# Designing a minibinder against CusF

The target is the Cu and Ag efflux protein CusF, from Gammaproteobacteria.

Target sequence: MVKTSSLAAWGLGLWLAAGTVWAGDAGQALSEGEIRRIDADSQRITLRHGPIENLGMAPMTMRFTLVDGASLEGLAVGDLVRFRAEQRDGAYVVSELQRAD

Starting binder: SDDDEEDVEMVIDFIRFLVQNGGQIPSEEAFRRVLQFVRDQGVSPRVIRKLRKEFQAFLQTGPPVIDEDTAKRLVRDIRDLN

In silico complex, binder last:
């Protein structure tokens, strides 16, 4: 199924949507990484991550603060994860976090 | 210390990111971004203080733009902060 902006079904300004149709994956693909450390008290996580496309960032190991309800539940050091990273006011944050398979 | 060594390596990785793919970045901007990054990452005050001294000296006498070759030299100096 080709879905170039299925958000177009409900989205509005994005209709350059000559593309179709799929659930919002374009430009928002999750990044991948391995959990190296979990700091539950401060809600921070150290990731050895691959490229982070939306930040133009090459693979490295760094810390992220969890925001927007991203949760450590069920995660452990060594787990492979998919995540969304952002920069907010000079801080690096993770707004989505889930175990990769 | 072990924490300082990890902090230094993280800084080095971030500097390499700033000049990746043959990029160039104004020295003042690079140092502003590095100092902001180290604050976000919780790098030790000792490492931050040494970084500030290195950057201050660099801004006085170094090139106004950091390219890949300049970054390699800067990285070498930063590894010697201990």
């Amino acid at each position: 199924m080709v879905k170039t902006s299925s958000l177009a079904a409900w989205g509005l300004g994005l209709w350059l949507a000559a593309g179709t149709v799929w659930a919002g994956d374009a430009g928002q693909a999750l990044s991948e990484g391995e959990i190296r450390r979990i700091d539950a008290d401060s809600q921070r996580i150290t990731l050895r991550h691959g490229p982070i496309e939306n930040l133009g960032m090459a693979p490295m190991t760094m810390r992220f603060t969890l925001v927007d309800g991203a949760s450590l539940e069920g995660l452990a050091v060594g787990d492979l994860v998919r995540f969304r990273a952002e920069q907010r006011d000079g801080a690096y944050v993770v707004s989505e976090l889930q175990r990769a398979d | 210390s072990d924490d300082d060594e990890e902090d230094v390596e993280m800084v080095i990785d971030f500097i390499r990111f700033l000049v990746q793919n043959g990029g160039q970045i104004p020295s003042e901007e690079a140092f502003r971004r590095v100092l902001q990054f180290v604050r976000d990452q919780g790098v030790s005050p000792r490492v931050i203080r040494k970084l500030r001294k290195e950057f201050q000296a660099f801004l006085q006498t170094g090139p106004p733009v950091i390219d890949e070759d300049t970054a390699k030299r800067l990285v070498r100096d930063i590894r010697d902060l201990n």

All structures and binding effects here are computed, not measured, and may be mistaken.

## Helices 1 and 2 of the binder

The first mutant swaps Asp3 to Arg in helix 1 and Asp40 to Glu in helix 2, and is more likely to bind, by the model. Asp3 has no lasting contact, whereas Arg3 lies against the target's Arg37 and Arg63 despite their shared charge. Glu40 gives up Asp40's backbone hydrogen bond to target Arg44 but reaches target Tyr92, hydrogen bonding to its backbone. The binder's Glu6 also gains salt bridges to target Arg37 and Arg63, and its Asp7 to Arg63. Either swap could be responsible, and both enter the running best.

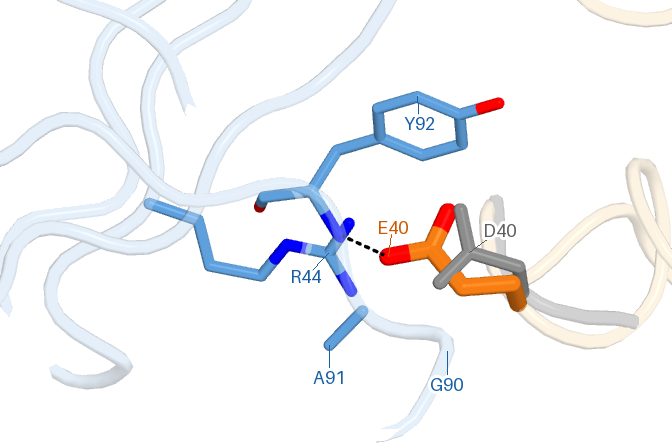
Asp40 to Glu near target Arg44, Ala91 and Tyr92, with the old binder laid onto the new pose, the old side chain gray, the new one orange and target residues blue. Only one of the repeated predictions is pictured each time, with dashes for its possible hydrogen bonds; a bond that most other predictions lack is treated as absent in the text.

Swapping Arg33 to Ile and Phe37 to Val, both in helix 2, is predicted to diminish binding sharply. Position 33 is off the interface either way. The binder's Phe37 rests on the target's Met60, Met62 and Tyr92, while Val reaches only Tyr92, so the smaller side chain probably leaves this hydrophobic patch underfilled.

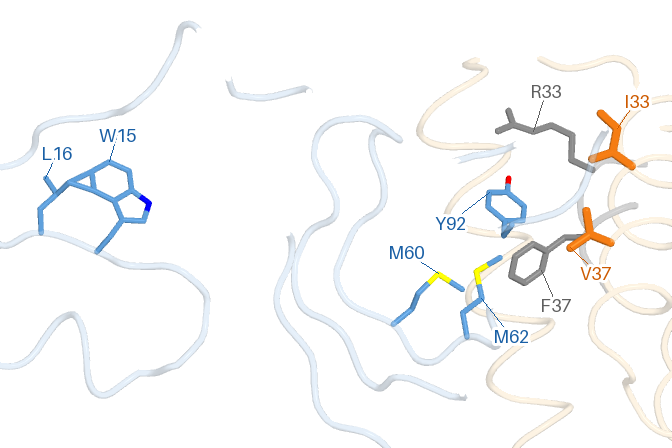
Phe37 to Val and Arg33 to Ile, with target Met60, Met62 and Tyr92.

With Glu6 to Asp in helix 1 and Gly42 to Trp in the loop after helix 2, the mutant is far less likely to bind, by the model, and has no reliable placement. Asp may be too short for Glu6's salt bridges to target Arg37 and Arg63. Alternatively, Trp may crowd a spot where Gly only grazes Arg63.

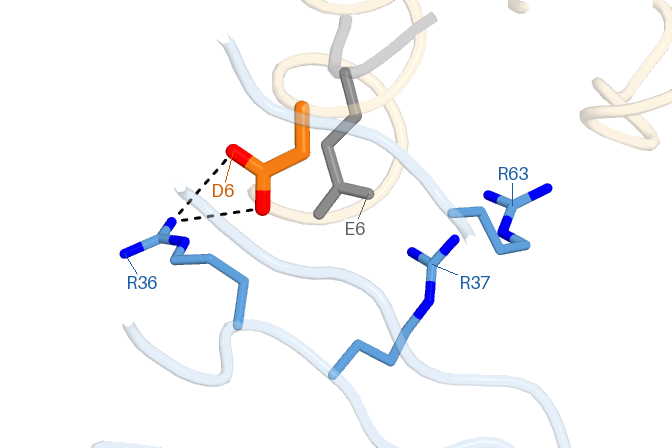
Glu6 to Asp beside target Arg36, Arg37 and Arg63.

Gln20 to Phe, in a loop, and Gln41 to Ile, in helix 2, are together predicted to diminish binding greatly. The model cannot settle on a complex. Gln20 only brushes target Gly56 and Ala58, but Gln41 lies against target Met62 and hydrogen bonds to the backbone of Arg63. An Ile side chain cannot make that bond, which makes it the likelier cause.

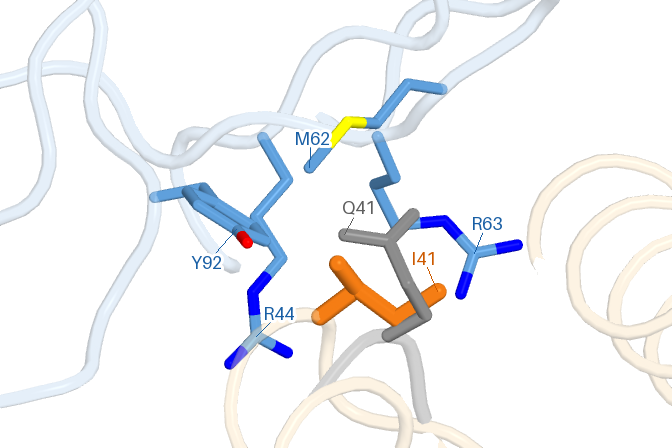
Gln41 to Ile near target Arg44, Met62, Arg63 and Tyr92.

## Along helix 1 and across to helix 2

A mutant with Arg3 to Glu and Met10 to Ile is much more likely to bind, by the model. Glu3 only skims the target arginines that Arg3 leans on. Met10 touches target Met62 and Arg63, whereas Ile10 sits on Thr61 and Arg63. The binder's Glu6 adds a hydrogen bond to target Thr46, and its Phe17 reaches target Met60. The compact, branched Ile may seat helix 1 better on this strand, though the charge change could also contribute. Both swaps are carried forward.

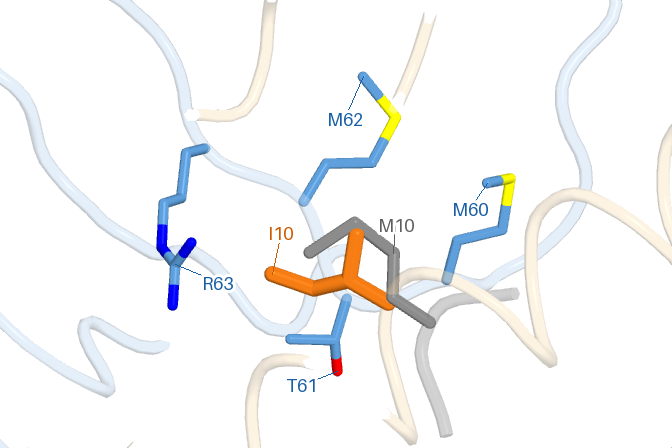
Met10 to Ile with target Met60, Thr61, Met62 and Arg63.

Next come Asp7 to Asn and Phe14 to Glu in helix 1, which are predicted to diminish binding severely. No dependable pose emerges. Neutral Asn cannot keep Asp7's salt bridge to target Arg63. Phe14 only lightly touches target Met60 and Tyr92, but a charge in those hydrophobic surroundings could be costly too.

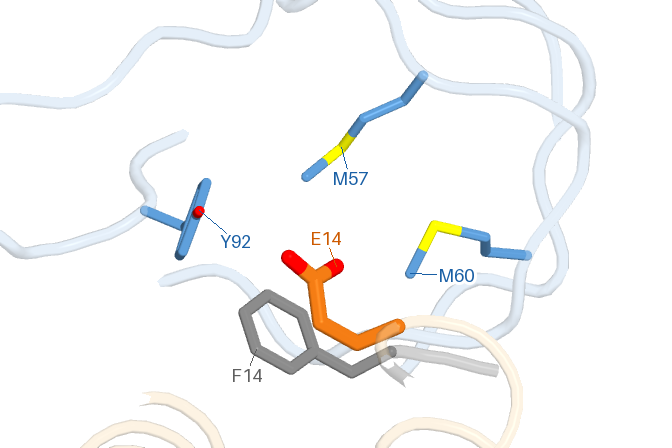
Phe14 to Glu near target Met57, Met60 and Tyr92, with the mutant laid onto the earlier design's pose.

Changing Glu3 to Asp and Gln41 to Met leaves the binder far less likely to bind, by the model. Position 3 loses its faint contact. Met41 fits against target Met62 and Arg63 and keeps the hydrogen bond from its own backbone, but loses the one that Gln's side chain makes to the backbone of Arg63. The binder's Glu6 also loses its salt bridges and hydrogen bond. Hydrophobic contact seems a poor substitute for the Gln41 amide.

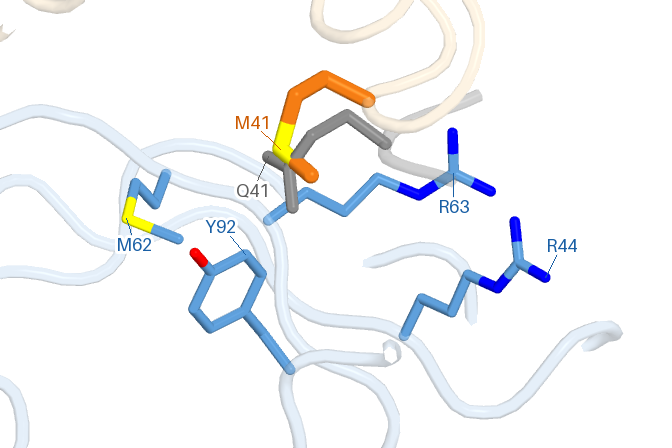
Gln41 to Met with target Arg44, Met62, Arg63 and Tyr92.

Glu3 to Arg, paired with Ile12 to Ala in the same helix, is predicted to boost binding. Arg3 again lies along target Arg37 and Arg63, while position 12 has no lasting contact before or after. The binder's Ile10 and Gln41 now both touch target Met62. Arginines can stack despite their charge, and nearby binder acids may ease the repulsion, but an indirect effect of Ala12 is also possible. This mutant becomes the running best.

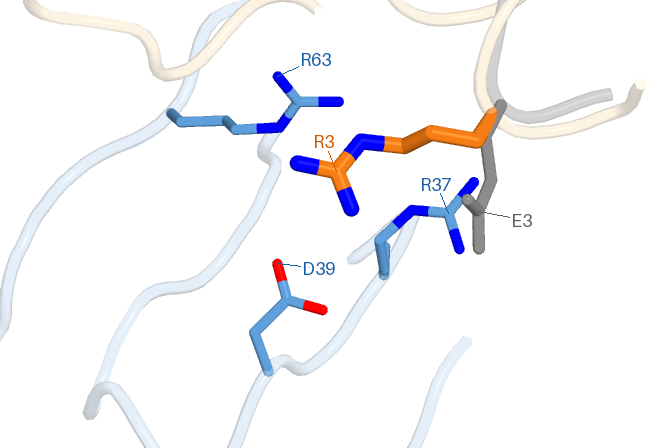
Glu3 to Arg near target Arg37, Asp39 and Arg63.

## The end of helix 2 and the middle of helix 1

The neighboring swaps Glu40 to Asn and Gln41 to Glu make the mutant much less likely to bind, by the model. Its position on the target is uncertain. In the running best, Glu40 forms a salt bridge with target Arg44 and hydrogen bonds to the backbone of target Tyr92. Asn is shorter and uncharged. Glu41 keeps Gln's shape but lacks its hydrogen bond donor, which may be what the backbone of target Arg63 needs.

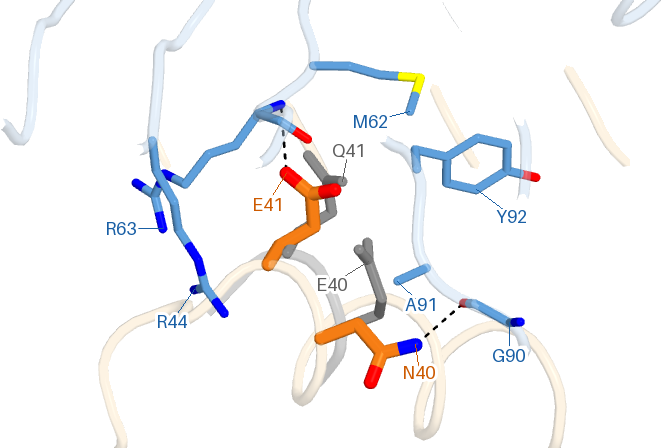
Gln41 to Glu and Glu40 to Asn, with target Arg44, Met62, Arg63 and Tyr92.

Glu9 to Arg and Val19 to Ile, both in helix 1, are predicted to diminish binding. Arg9 still touches target Thr61 but loses Glu9's hydrogen bond to it, and brings a positive charge close to target Arg48. Position 19 stays clear of the target, so position 9 is the more plausible source.

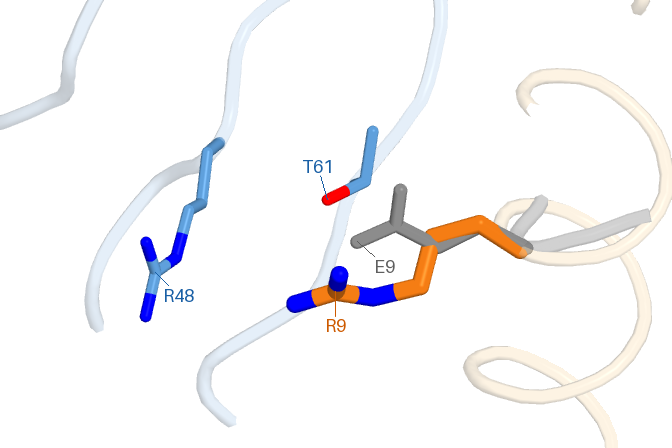
Glu9 to Arg beside target Arg48 and Thr61.

By the model, a mutant carrying Phe17 to Thr in helix 1 and Phe37 to Ser in helix 2 is far less likely to bind. It finds no convincing pose. Phe17 covers target Gly56, Met57 and Met60, and Phe37 covers target Met62 and Tyr92. Small polar side chains presumably cannot bury this methionine-rich surface, although the separate cost of each swap is unknown.

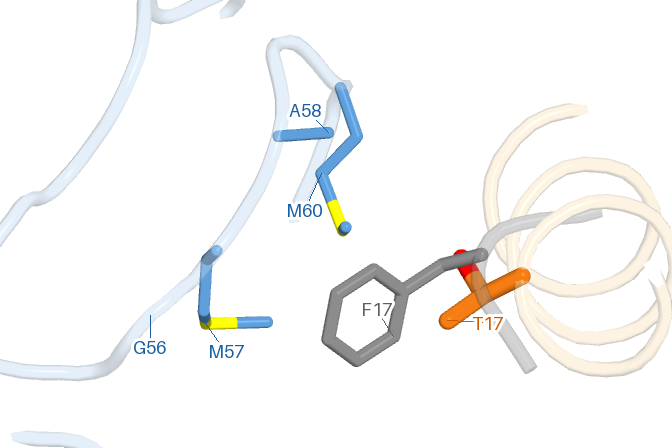
Phe17 to Thr near target Gly56, Met57, Ala58 and Met60, with the mutant laid onto the earlier design's pose.

## Helix 1, the loops and helix 4

Asp4 to Glu in helix 1, with Lys72 to Glu in helix 4, leaves predicted binding about the same. Neither position holds a contact with the target before or after, which may be why even a charge reversal is tolerated. The running best stays.

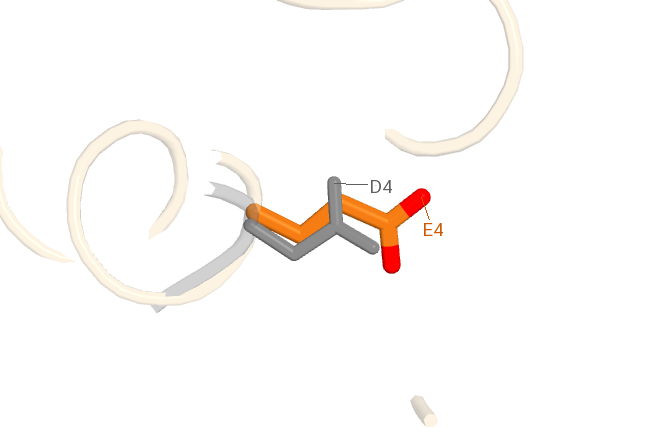
Asp4 to Glu, with no target residue close enough to draw.

The mutant with Val65 to Thr in a loop and Ile78 to Leu in helix 4 is about as likely to bind as the running best, by the model. Both swaps roughly preserve size and lie off the interface, and neither is kept.

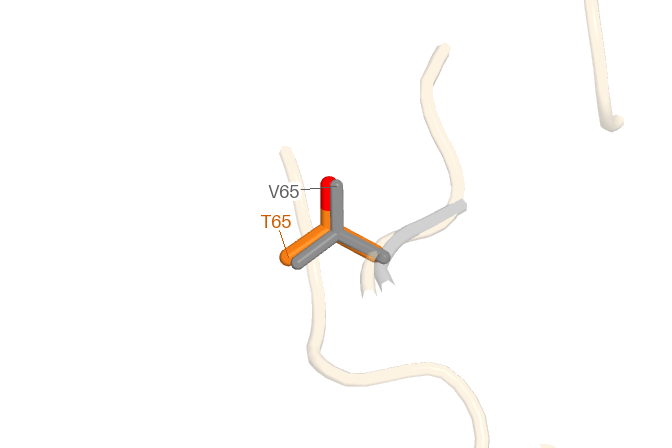
Val65 to Thr, with no target residue within drawing range.

Swapping Arg16 to Leu in helix 1 and Ile25 to Leu in a loop makes little difference to predicted binding. The old and new side chains alike fail to engage the target, so the added hydrophobic surface at position 16 apparently has nothing to bury. These swaps are also dropped.

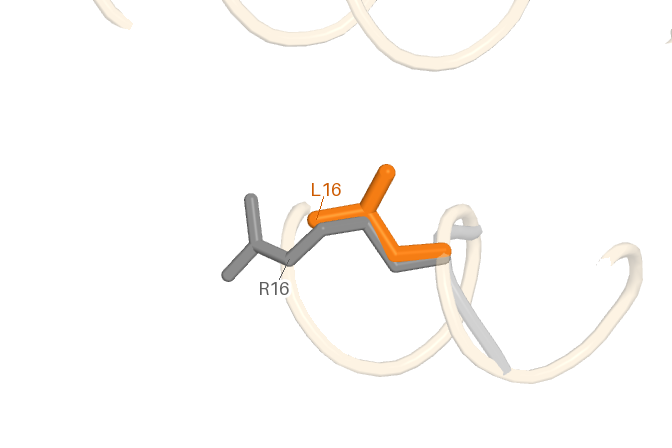
Arg16 to Leu, with the old binder laid onto the new pose and no target residue near enough to show.

## The start of helix 1 and the end of helix 2

Arg3 to Ser and Asp7 to Leu are predicted to diminish binding steeply. Ser3 loses the contact with target Arg37 and Arg63, and Leu7 loses the salt bridge to Arg63. The binder shifts, and its Glu6 lets go of target Arg37 and Thr46. The start of helix 1 appears to depend on these charged residues acting together.

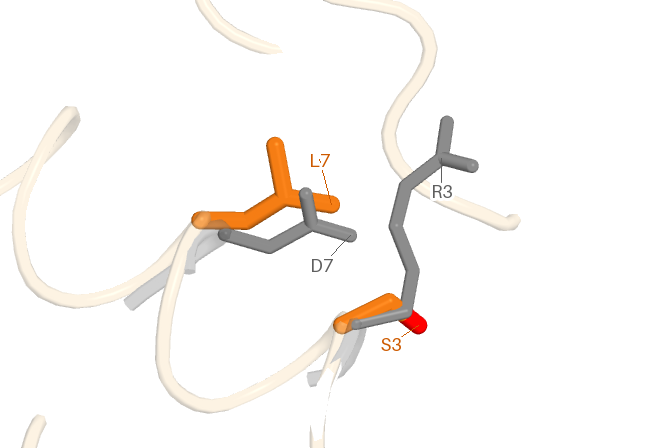
Arg3 to Ser and Asp7 to Leu, with the old binder laid onto the new pose and no target residue close enough to draw.

With Glu6 to Lys and Glu40 to Asp, the mutant is much less likely to bind, by the model. Lys6 makes none of Glu6's contacts, plausibly because target Arg37 and Arg63 repel it. The binder moves, and Asp40 trades Glu40's contacts with target Arg44, Ala91 and Tyr92 for a hydrogen bond from its backbone to Arg63. The starting design docks with Asp40, so the charge reversal may be the larger problem.

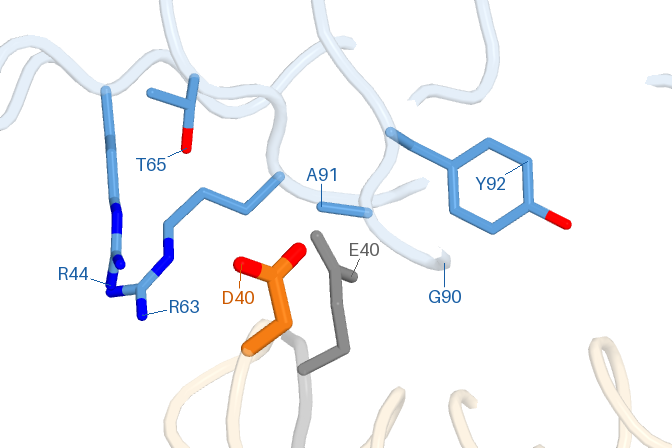
Glu40 to Asp with target Arg44, Arg63, Ala91 and Tyr92.

The pair Asp2 to Trp and Glu9 to Leu, in helix 1, is predicted to diminish binding. Trp2 rests on target Arg37, which Asp2 only grazes, but the binder's Glu6 stops packing there. Leu9 touches target Thr61 without hydrogen bonding to it. Arg9 lacks that bond too, which suggests that it matters.

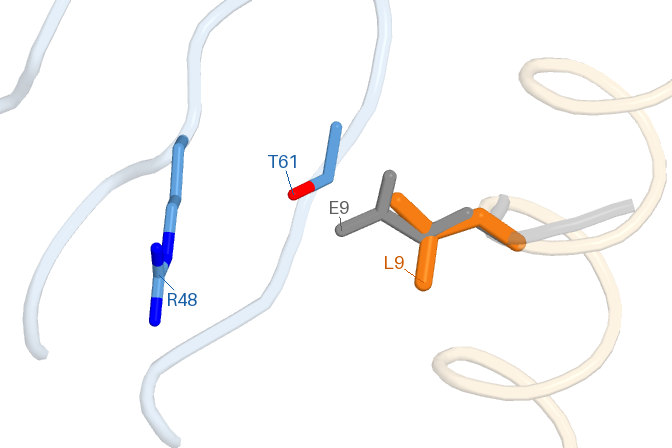
Glu9 to Leu beside target Arg48 and Thr61.

Combining Asp7 to Asn with Val43 to Ser, in the loop after helix 2, gives a mutant far less likely to bind, by the model. No trustworthy complex forms. Val43 has only a glancing contact with target Arg63, whereas Asp7 forms a salt bridge with it. Every mutant lacking the Asp7 charge fares much worse, pointing to that bridge, though each carries another swap.

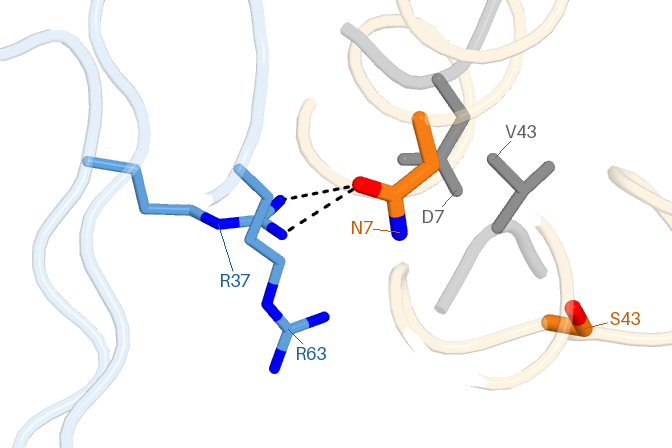
Asp7 to Asn and Val43 to Ser near target Arg37 and Arg63.

Asp2 to Gln and Glu40 to Met are predicted to diminish binding markedly. Gln2 loses a marginal contact with target Arg37. Met40 lies on target Gly90 and Ala91 and keeps its own backbone's hydrogen bond to target Arg44, but the salt bridge to Arg44 and the bond to the backbone of target Tyr92 are gone. Length without a carboxylate seems insufficient here.

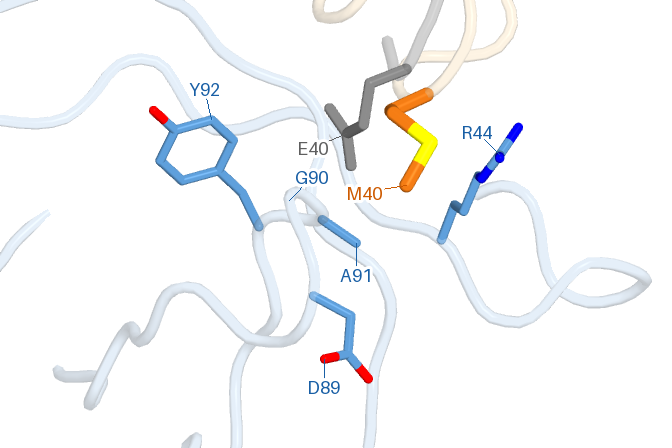
Glu40 to Met with target Arg44, Gly90, Ala91 and Tyr92.

## The whole interface

The best design overall carries Asp3 to Arg, Met10 to Ile, Ile12 to Ala and Asp40 to Glu. By the model, it is far more likely to bind than the starting design, and its interface is predicted with confidence.

Final binder: SDRDEEDVEIVADFIRFLVQNGGQIPSEEAFRRVLQFVREQGVSPRVIRKLRKEFQAFLQTGPPVIDEDTAKRLVRDIRDLN

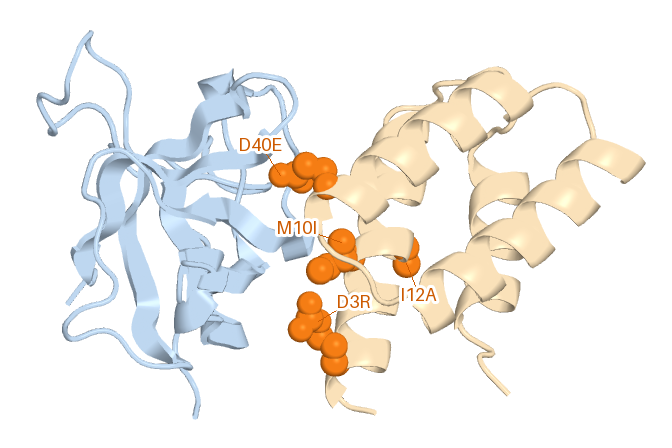
The final complex, with the target pale blue, the binder pale orange and side chains that differ from the start as orange spheres.

## What CusF wants from a binder

The predictions favor acids facing the target's arginines: binder Glu6 against Arg37 and Arg63, Asp7 against Arg63, and Glu40 against Arg44. They also favor side chains that hydrogen bond along the target's strands, with binder Gln41 reaching the backbone of Arg63, Glu40 the backbone of Tyr92, and Glu9 reaching Thr61.

For hydrophobic contact, the predictions favor large aromatics at binder positions 17 and 37, covering target Met57, Met60, Met62 and Tyr92, and Ile at position 10 against target Thr61 to Arg63. Arg suits binder position 3 despite the like charges nearby. Since the swaps all come in pairs, each of these preferences is an inference.

The changes to avoid, by the model, are shortening, neutralizing or reversing the interface acids, replacing the Gln41 amide, and shrinking Phe17 or Phe37. Swaps confined to positions away from the target leave predicted binding much as it is.